The starting design is an 83-residue minibinder set against the ATP synthase epsilon chain from an unclassified Planctomycetota bacterium. Its structures and all the outcomes below come from computation, not from experiment.

Target sequence: MANPEQMTFRCDLIDPTGRLLGCEATSVILPAHDGQVGILYDHMPMLCQLGLGIMTVTPASADVPKEAAQSELQFFIDGGFALVAENTVTVIAADALSLQEAQAKKIESMMDKTAKSIASPALSPSQRTHESNRLRTLQKIAEARRGE

Starting binder: MKIMELDAEKESDGKRRKIKVEFFDDGITVFTGALKRKDEEEVRAYIKAQKKGDKVIIYEMVSEDEEVEKRLELYMDAVFGKR

Here is the predicted structure of the unmutated complex.
Amino acid sequence: MANPEQMTFRCDLIDPTGRLLGCEATSVILPAHDGQVGILYDHMPMLCQLGLGIMTVTPASADVPKEAAQSELQFFIDGGFALVAENTVTVIAADALSLQEAQAKKIESMMDKTAKSIASPALSPSQRTHESNRLRTLQKIAEARRGE
Amino acid sequence: MKIMELDAEKESDGKRRKIKVEFFDDGITVFTGALKRKDEEEVRAYIKAQKKGDKVIIYEMVSEDEEVEKRLELYMDAVFGKR
């Protein structure tokens, strides 16, 4: 009870397919459009627009098996927003993928679709830049998983 | 007046689902769920609601698809933060 690690907050992540995460957390790192933002217990109210990147969640130890108390959950995020209020972080993503649960073929499918989008003659320069950054991010994820 | 929106689209299980959340300056929020096929968008559910205090007031709700409706309710719960 005197240990600060017992201070937790609710963290939820949803996208068009449903809820990807619902847990108690001790920290959340969000890919805000202008950089990373870290959220801890007792954070002031905030509305944050999300860009492209990795959301990292440190779950509270009570929600996970032994070694998992030190584990981080990671999610690929491409767009959305986060609401921080009332001891809750709620992330509504335009596109998200759990990196713990994703199969390699899913990541390859996303890379293939992104590469085809880049080839489209209808993209504006800013859209092409975003799709290129998205593809690069997915490639790094795929490569990191092969290197383990 | 609309002040912000989320326009999310994701393909899984052979379905391309679109969720739109529109925030208005009077506190009304509109949740729209659609399915897309070959460049055609078919709206399947719609919720217009507002949080006042601890209550969520639903002004309008139309649904043609139970799964899309459940997703909109999930979004509504997430946006209004509740319990």
């Amino acid at each position: 009870m005197a240990n600060p690690e017992q201070m937790t907050f609710r963290c939820d992540l949803i996208d068009p397919t449903g809820r990807l995460l619902g847990c108690e957390a001790t920290s959340v790192i969000l890919p805000a459009h202008d950089g990373q933002v870290g959220i801890l217990y007792d954070h002031m109210p905030m509305l944050c627009q999300l860009g492209l990147g990795i959301m990292t969640v440190t779950p509270a130890s009570a929600d996970v098996p032994k070694e998992a108390a030190q584990s981080e959950l990671q999610f690929f995020i491409d767009g959305g927003f986060a609401l921080v209020a009332e001891n809750t972080v709620t992330v509504i993503a335009a596109d998200a993928l759990s990196l713990q649960e994703a199969q390699a073929k899913k990541i390859e499918s996303m890379m293939d679709k992104t590469a085809k989008s880049i080839a489209s003659p209808a993209l504006s320069p800013s859209q092409r830049t975003h799709e290129s950054n998205r593809l690069r991010t997915l490639q790094k994820i795929a490569e990191a998983r092969r290197g383990e | 007046m609309k002040i912000m929106e989320l326009d999310a689209e994701k393909e899984s299980d052979g379905k391309r689902r679109k969720i739109k959340v529109e925030f208005f300056d009077d506190g009304i929020t509109v949740f729209t769920g659609a399915l897309k096929r070959k460049d055609e968008e078919e709206v399947r559910a719609y919720i217009k609601a507002q949080k006042k205090g601890d209550k969520v007031i639903i002004y309008e709700m139309v649904s043609e698809d139970e799964e899309v409706e459940k997703r909109l309710e999930l979004y509504m719960d997430a946006v209004f933060g509740k319990r």

The binder meets the target mainly through its first strand and its helix. On the strand, Met4 rests on the target's Leu47, Leu6 lies against Gly80, Phe81, Ile92 and Ala94, and Lys10 and Glu11 form salt bridges with Asp15 and Lys113. On the helix, Arg71, Leu74 and Tyr75 cover the target's stretch from Ile14 to Arg19. Substitutions always refer to the binder, and each mutant is compared with the running best, initially this design.

## Position 81

Does changing glycine 81 to aspartate make the binder less effective? Yes, far less, by prediction. This loop glycine has no lasting contact with the target, and the mutant has no reliable placement, so contacts don't explain the result. Glycine may allow a backbone shape that aspartate resists.

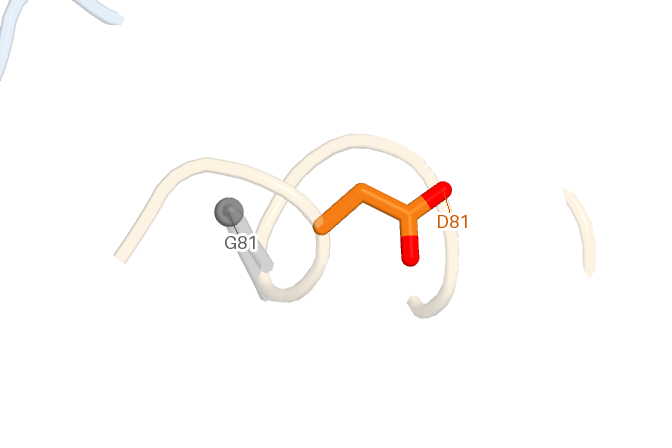
Glycine 81 to aspartate, with no target residue near enough to draw; close-ups show old side chains in gray, new ones in orange and target residues in blue. Each close-up shows one of several predicted models, with close polar atoms joined by dashes; the text counts only contacts that most of the models share.

## Positions 9, 71, 75 and 79

Is the combination of glutamate 9 to aspartate, arginine 71 to glutamate, tyrosine 75 to tryptophan and valine 79 to isoleucine beneficial, detrimental or neutral? Strongly detrimental in the model. Arg71 and Tyr75 hydrogen-bond to the target's backbone between Asp15 and Thr17. Reversing one's charge and enlarging the other could disturb that fit, but the mutant's position is uncertain and no single substitution can be blamed.

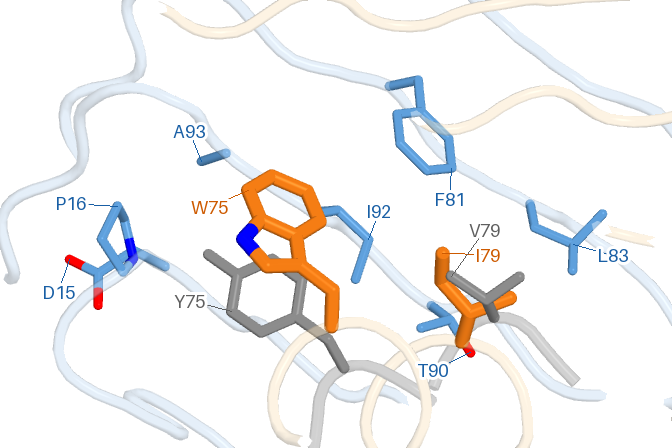
Tyrosine 75 to tryptophan and valine 79 to isoleucine, with target residues including Asp15, Pro16, Phe81 and Ile92.

## Position 51

Is it true that lysine 51 to tyrosine would impair recognition? True, it is predicted to suffer badly. Lys51 only grazes the target's Glu86, yet the mutant finds no dependable binding position. Losing a positive charge near that acid may matter, though so faint a contact explains little.

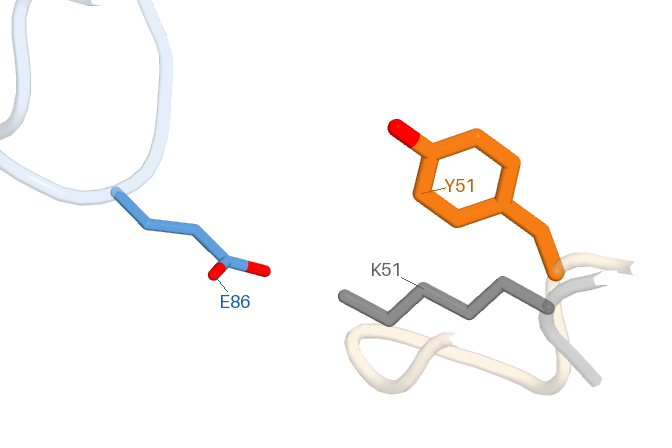
Lysine 51 to tyrosine, overlaid on the earlier pose beside the target's Glu86.

## Position 6

What is leucine 6 to lysine likely to do to binding? Likely diminish it sharply. Leu6 covers a nonpolar patch formed by the target's Gly80, Phe81, Ile92 and Ala94. Lysine would bring a charge that is costly to bury there, which probably explains why the mutant fails to settle.

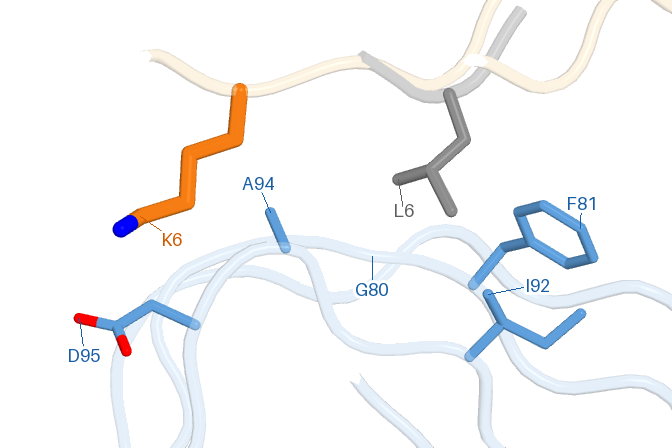
Leucine 6 to lysine, overlaid on the earlier pose near the target's Gly80, Phe81, Ile92 and Ala94.

## Positions 11 and 75

Is glutamate 11 to aspartate with tyrosine 75 to serine a gain, a loss or neutral? A large predicted loss, with no clear docking arrangement. Aspartate has less reach toward the target's Lys113, and serine cannot match the tyrosine ring's coverage of Ile14, Pro16 and Ile92. Either shortening could be responsible.

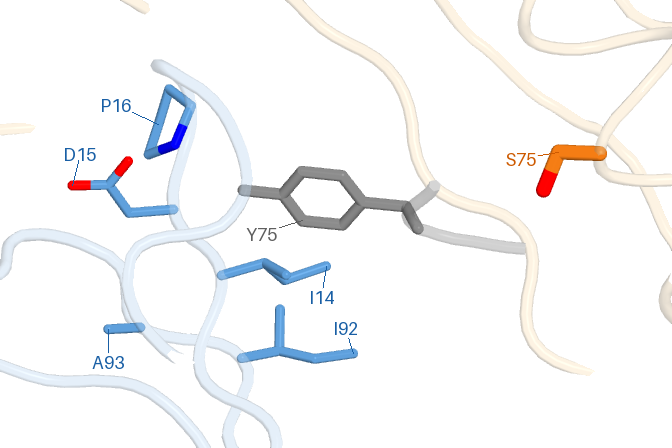
Tyrosine 75 to serine, overlaid on the earlier pose near the target's Ile14, Asp15, Pro16 and Ile92.

## Positions 6, 71, 79 and 83

Do leucine 6 to phenylalanine, arginine 71 to leucine, valine 79 to isoleucine and arginine 83 to glutamine make the binder less effective? No, more effective by prediction, and this mutant becomes the running best. Phe6 covers the same target patch with a broader nonpolar surface. Leu71 gives up arginine's hydrogen bonds but touches Pro16, Ile79 reaches Phe81, and Gln83 skims Arg19.

The binder also shifts. Its Lys2 meets the target's Leu47, Glu9 pairs with Lys113 and Glu11 with Lys106, while Lys10 lets go of Asp15. Improved nonpolar packing is a plausible cause, but the credit belongs to the set.

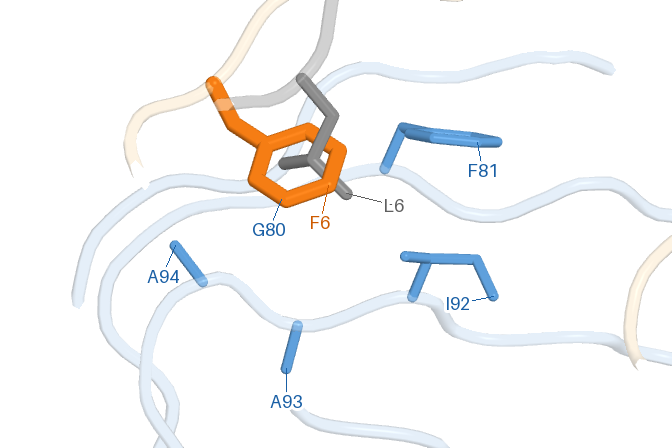
Leucine 6 to phenylalanine, with the target's Gly80, Phe81, Ile92, Ala93 and Ala94.

## Position 74

Is leucine 74 to phenylalanine beneficial, detrimental or neutral? Highly detrimental, the model says. Leu74 sits against the target's Ile14 and Gly18, and with phenylalanine the binder has no convincing placement. Both side chains are nonpolar, so this spot may need leucine's particular shape.

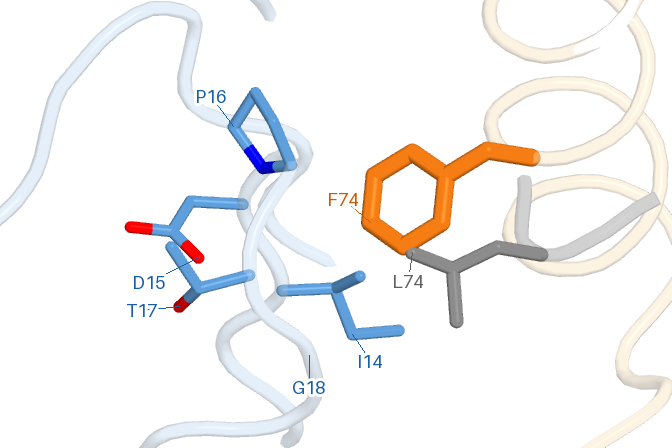
Leucine 74 to phenylalanine, beside the target's stretch from Ile14 to Gly18.

## Positions 2 and 75

Is it true that lysine 2 to leucine with tyrosine 75 to valine would impair recognition? True, and severely in the prediction, which leaves the complex unresolved. Lys2 leans on the target's Leu47, and Tyr75 on Ile14 and Ile92. Valine is much shorter than tyrosine and less comfortable in a helix, making it the likelier cause, though it isn't tested alone.

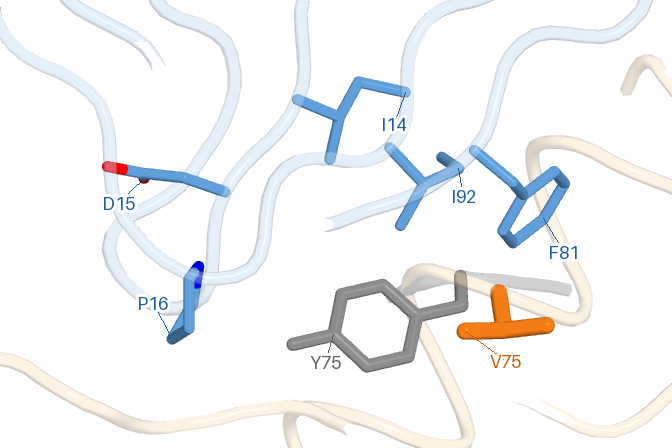
Tyrosine 75 to valine, with target residues including Ile14, Pro16 and Ile92.

## Positions 11, 71, 74 and 83

What are glutamate 11 to leucine, leucine 71 to histidine, leucine 74 to glutamate and glutamine 83 to methionine likely to do to binding? Likely weaken it greatly. The set removes the charge that pairs with the target's Lys106 and puts polar groups where leucines meet Pro16 and Ile14. These mismatches may add up, and no trustworthy complex emerges.

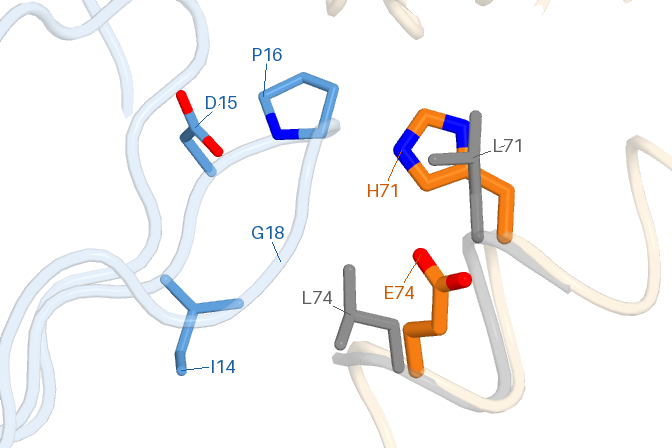
Leucine 74 to glutamate and leucine 71 to histidine, with the target's Ile14, Asp15, Pro16 and Gly18.

## Positions 6, 8, 9 and 11

Do phenylalanine 6 to tyrosine, alanine 8 to aspartate, glutamate 9 to lysine and glutamate 11 to methionine amount to a gain, a loss or neither? A heavy computed loss, with the binder's position left uncertain. The acids that pair with the target's Lys113 and Lys106 both go, while a hydroxyl and a charge arrive near its nonpolar patch. Any of these could contribute.

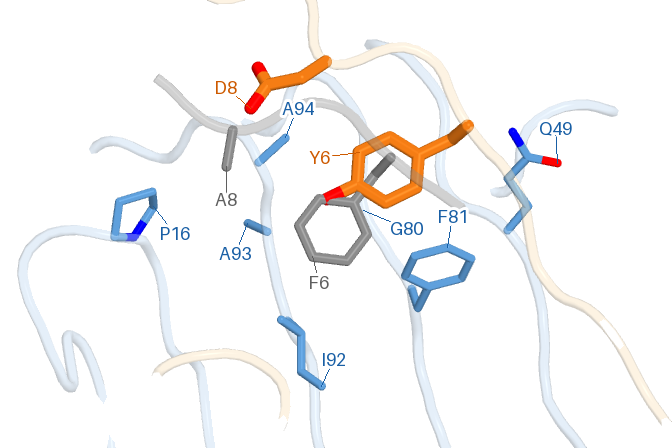
Phenylalanine 6 to tyrosine and alanine 8 to aspartate, with target residues including Pro16, Phe81, Ile92 and Ala94.

## Positions 78 and 79

Do alanine 78 to methionine and isoleucine 79 to serine make the binder less effective? Yes, much less in the model, which cannot place it reliably. Ala78 touches the target's Ile14, and Ile79 its Phe81. Methionine may crowd the first contact, while small, polar serine may abandon the second.

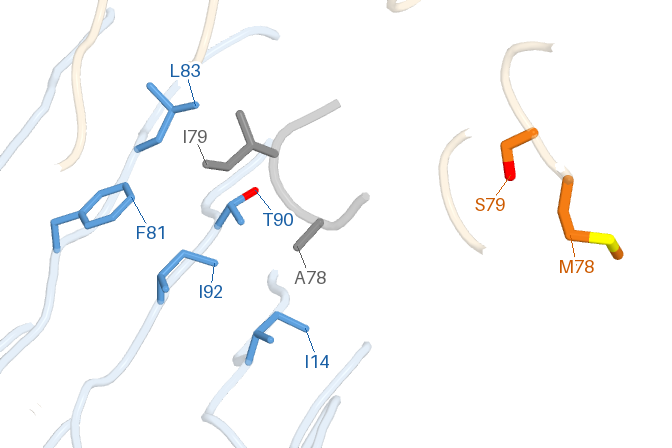
Isoleucine 79 to serine and alanine 78 to methionine, overlaid on the earlier pose near the target's Ile14, Phe81, Leu83 and Ile92.

## Positions 7, 10, 11 and 71

Is the set of aspartate 7 to glutamate, lysine 10 to arginine, glutamate 11 to threonine and leucine 71 to proline beneficial, detrimental or neutral? Very detrimental by prediction, with no settled arrangement. The first two preserve charge at marginal contacts. The stronger suspects are threonine, which cannot form the salt bridge to the target's Lys106, and proline, which may distort the helix beside its Pro16.

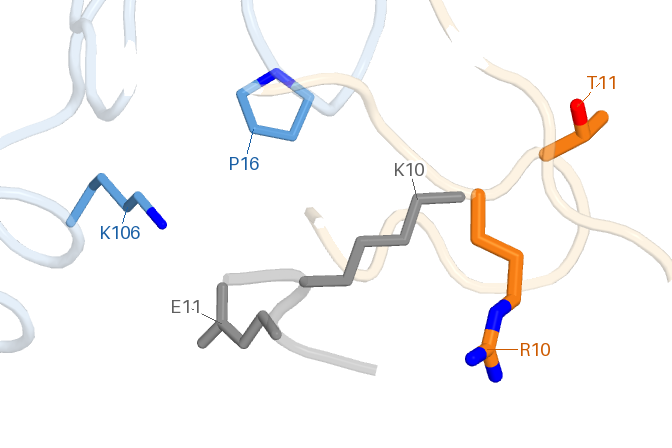
Glutamate 11 to threonine and lysine 10 to arginine, overlaid on the earlier pose with the target's Pro16 and Lys106.

## Position 4

Is it true that methionine 4 to phenylalanine would impair recognition? Not true; predicted recognition improves, and this becomes the running best. Met4 now lies against the target's Leu47, Gln49 and Phe81, and Phe4 keeps those neighbors while adding Cys48. The broad, rigid ring seems to cover this largely nonpolar surface more fully.

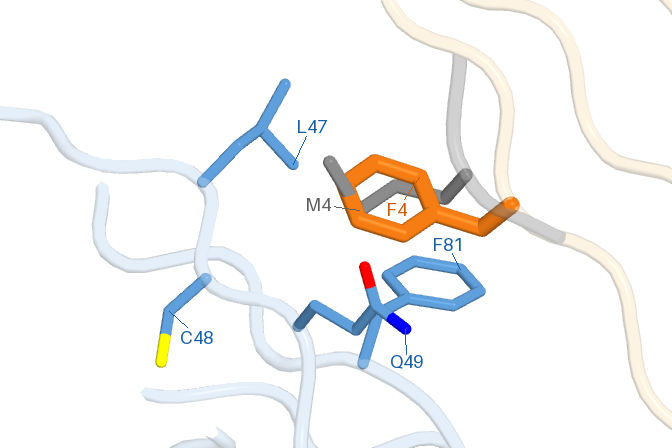
Methionine 4 to phenylalanine, with the target's Leu47, Cys48, Gln49 and Phe81.

## Positions 71 and 78

What are leucine 71 to methionine and alanine 78 to arginine likely to do to binding? Likely reduce it a great deal, as the mutant finds no firm seat. Methionine stays nonpolar beside the target's Pro16, whereas arginine brings bulk and charge to the small contact with Ile14. Crowding at 78 would also fit the earlier methionine there, but neither is isolated.

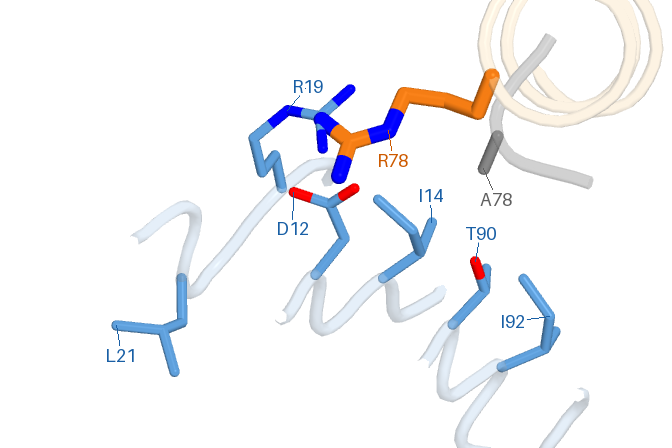
Alanine 78 to arginine, overlaid on the earlier pose near target residues including Asp12, Ile14, Arg19 and Thr90.

## Positions 4, 10, 51 and 74

Are phenylalanine 4 to leucine, lysine 10 to leucine, lysine 51 to arginine and leucine 74 to valine together a gain, a loss or neutral? A major predicted loss, without a credible docked position. Side chains shrink against the target's Leu47 and Ile14, which may loosen both areas. Lys51 now forms a salt bridge with the target's Glu86, and arginine keeps that charge but alters its geometry.

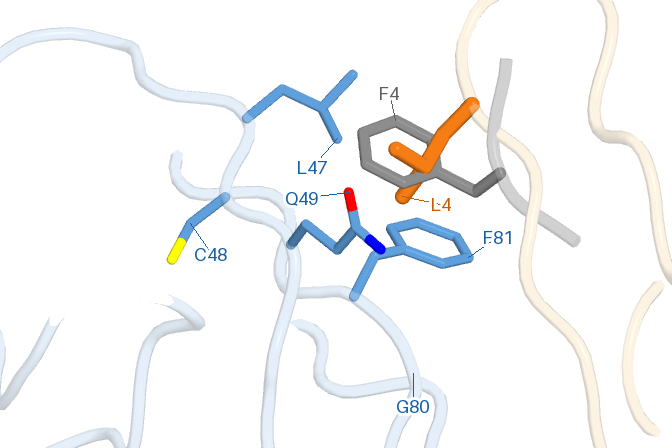
Phenylalanine 4 to leucine, with the target's Leu47, Cys48, Gln49, Gly80 and Phe81.

## Positions 6 and 8

Do phenylalanine 6 to tyrosine and alanine 8 to glycine make the binder less effective? Yes, far less in the model, and the binder shifts. Tyr6 leaves the target's Phe81 and Ile92, touching Pro16 and Ala94, while Gly8 loses alanine's contact with Pro16. Phe4 slides from Leu47 and Gln49 toward Gly80 and Ile92. The hydroxyl may be unwelcome in the nonpolar patch, or glycine may loosen the strand.

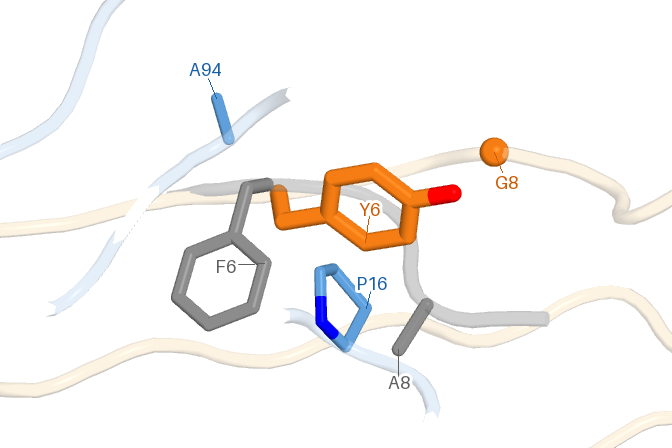
Phenylalanine 6 to tyrosine and alanine 8 to glycine, with the old binder overlaid on the new pose near the target's Pro16 and Ala94.

## Position 4 again

Is phenylalanine 4 to leucine, on its own, beneficial, detrimental or neutral? Strongly detrimental by prediction. Leu4 keeps the target's Leu47 and Phe81 but misses Cys48 and Gln49, and the binder's Val21 and Phe23 lose touch with Phe81. Since phenylalanine also outperforms methionine, this site appears to reward a broad ring beyond hydrophobicity alone.

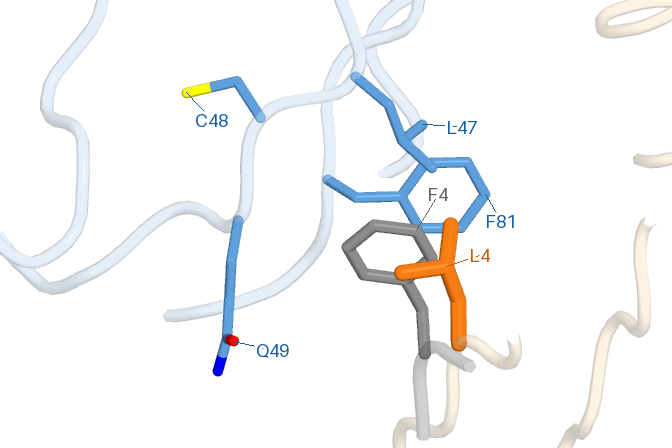
Phenylalanine 4 to leucine, beside the target's Leu47, Cys48, Gln49 and Phe81.

## Positions 29 and 44

Is it true that threonine 29 to valine with arginine 44 to lysine would impair recognition? Not true; it is predicted to improve, and both substitutions join the running best. Neither strand position holds a contact with the target before or after, so the cause is unclear and presumably indirect. As the binder shifts, Phe6 gains the target's Ala93, Ala8 regains Ala94 and Lys10 restores its salt bridge to Asp15. Lys2 leaves Leu47, Phe4 leaves Gln49 and Val21 leaves Phe81.

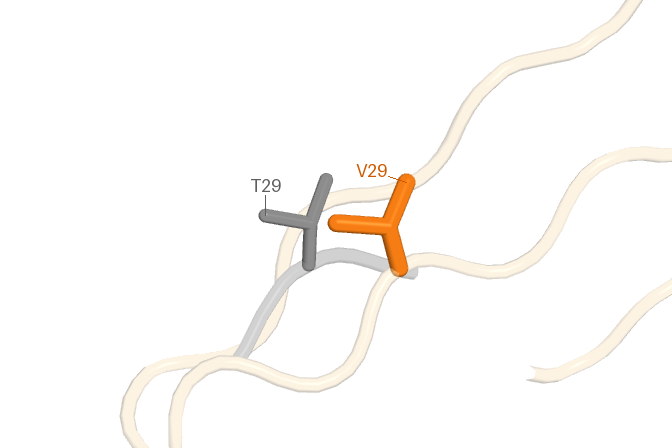
Threonine 29 to valine, with no target residue near enough to draw.

## What the target wants

That mutant is the best overall, predicted to bind far better than the start and with a confidently modelled interface. It carries Phe4, Phe6, Val29, Lys44, Leu71, Ile79 and Gln83.

Final binder: MKIFEFDAEKESDGKRRKIKVEFFDDGIVVFTGALKRKDEEEVKAYIKAQKKGDKVIIYEMVSEDEEVEKLLELYMDAIFGKQ

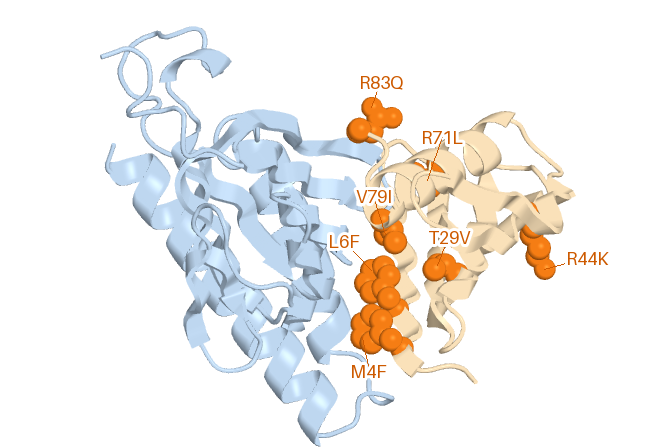
The final complex, with the target in pale blue, the binder in pale orange and side chains that differ from the start as orange spheres.

The predictions favor broad nonpolar coverage of the target's Leu47, Phe81, Ile92 and Ala94, supplied by phenylalanines at binder positions 4 and 6 with help from Phe23. The evidence for the ring is clearest at 4, where it is tested alone. On the helix, they favor Leu74 and Tyr75 against the target's Ile14, a small residue at 78, and a nonpolar one at 79 against Leu83 and Ile92. Around this core, the binder's Lys10 pairs with the target's Asp15 and Asp95, and Lys51 with Glu86.

Single substitutions argue against lysine at binder position 6, leucine at 4, phenylalanine at 74, tyrosine at 51 and aspartate at 81. With less certainty, because they come in combinations, the predictions also discourage tyrosine at 6, bulk at 78, and replacing Glu11 or Tyr75.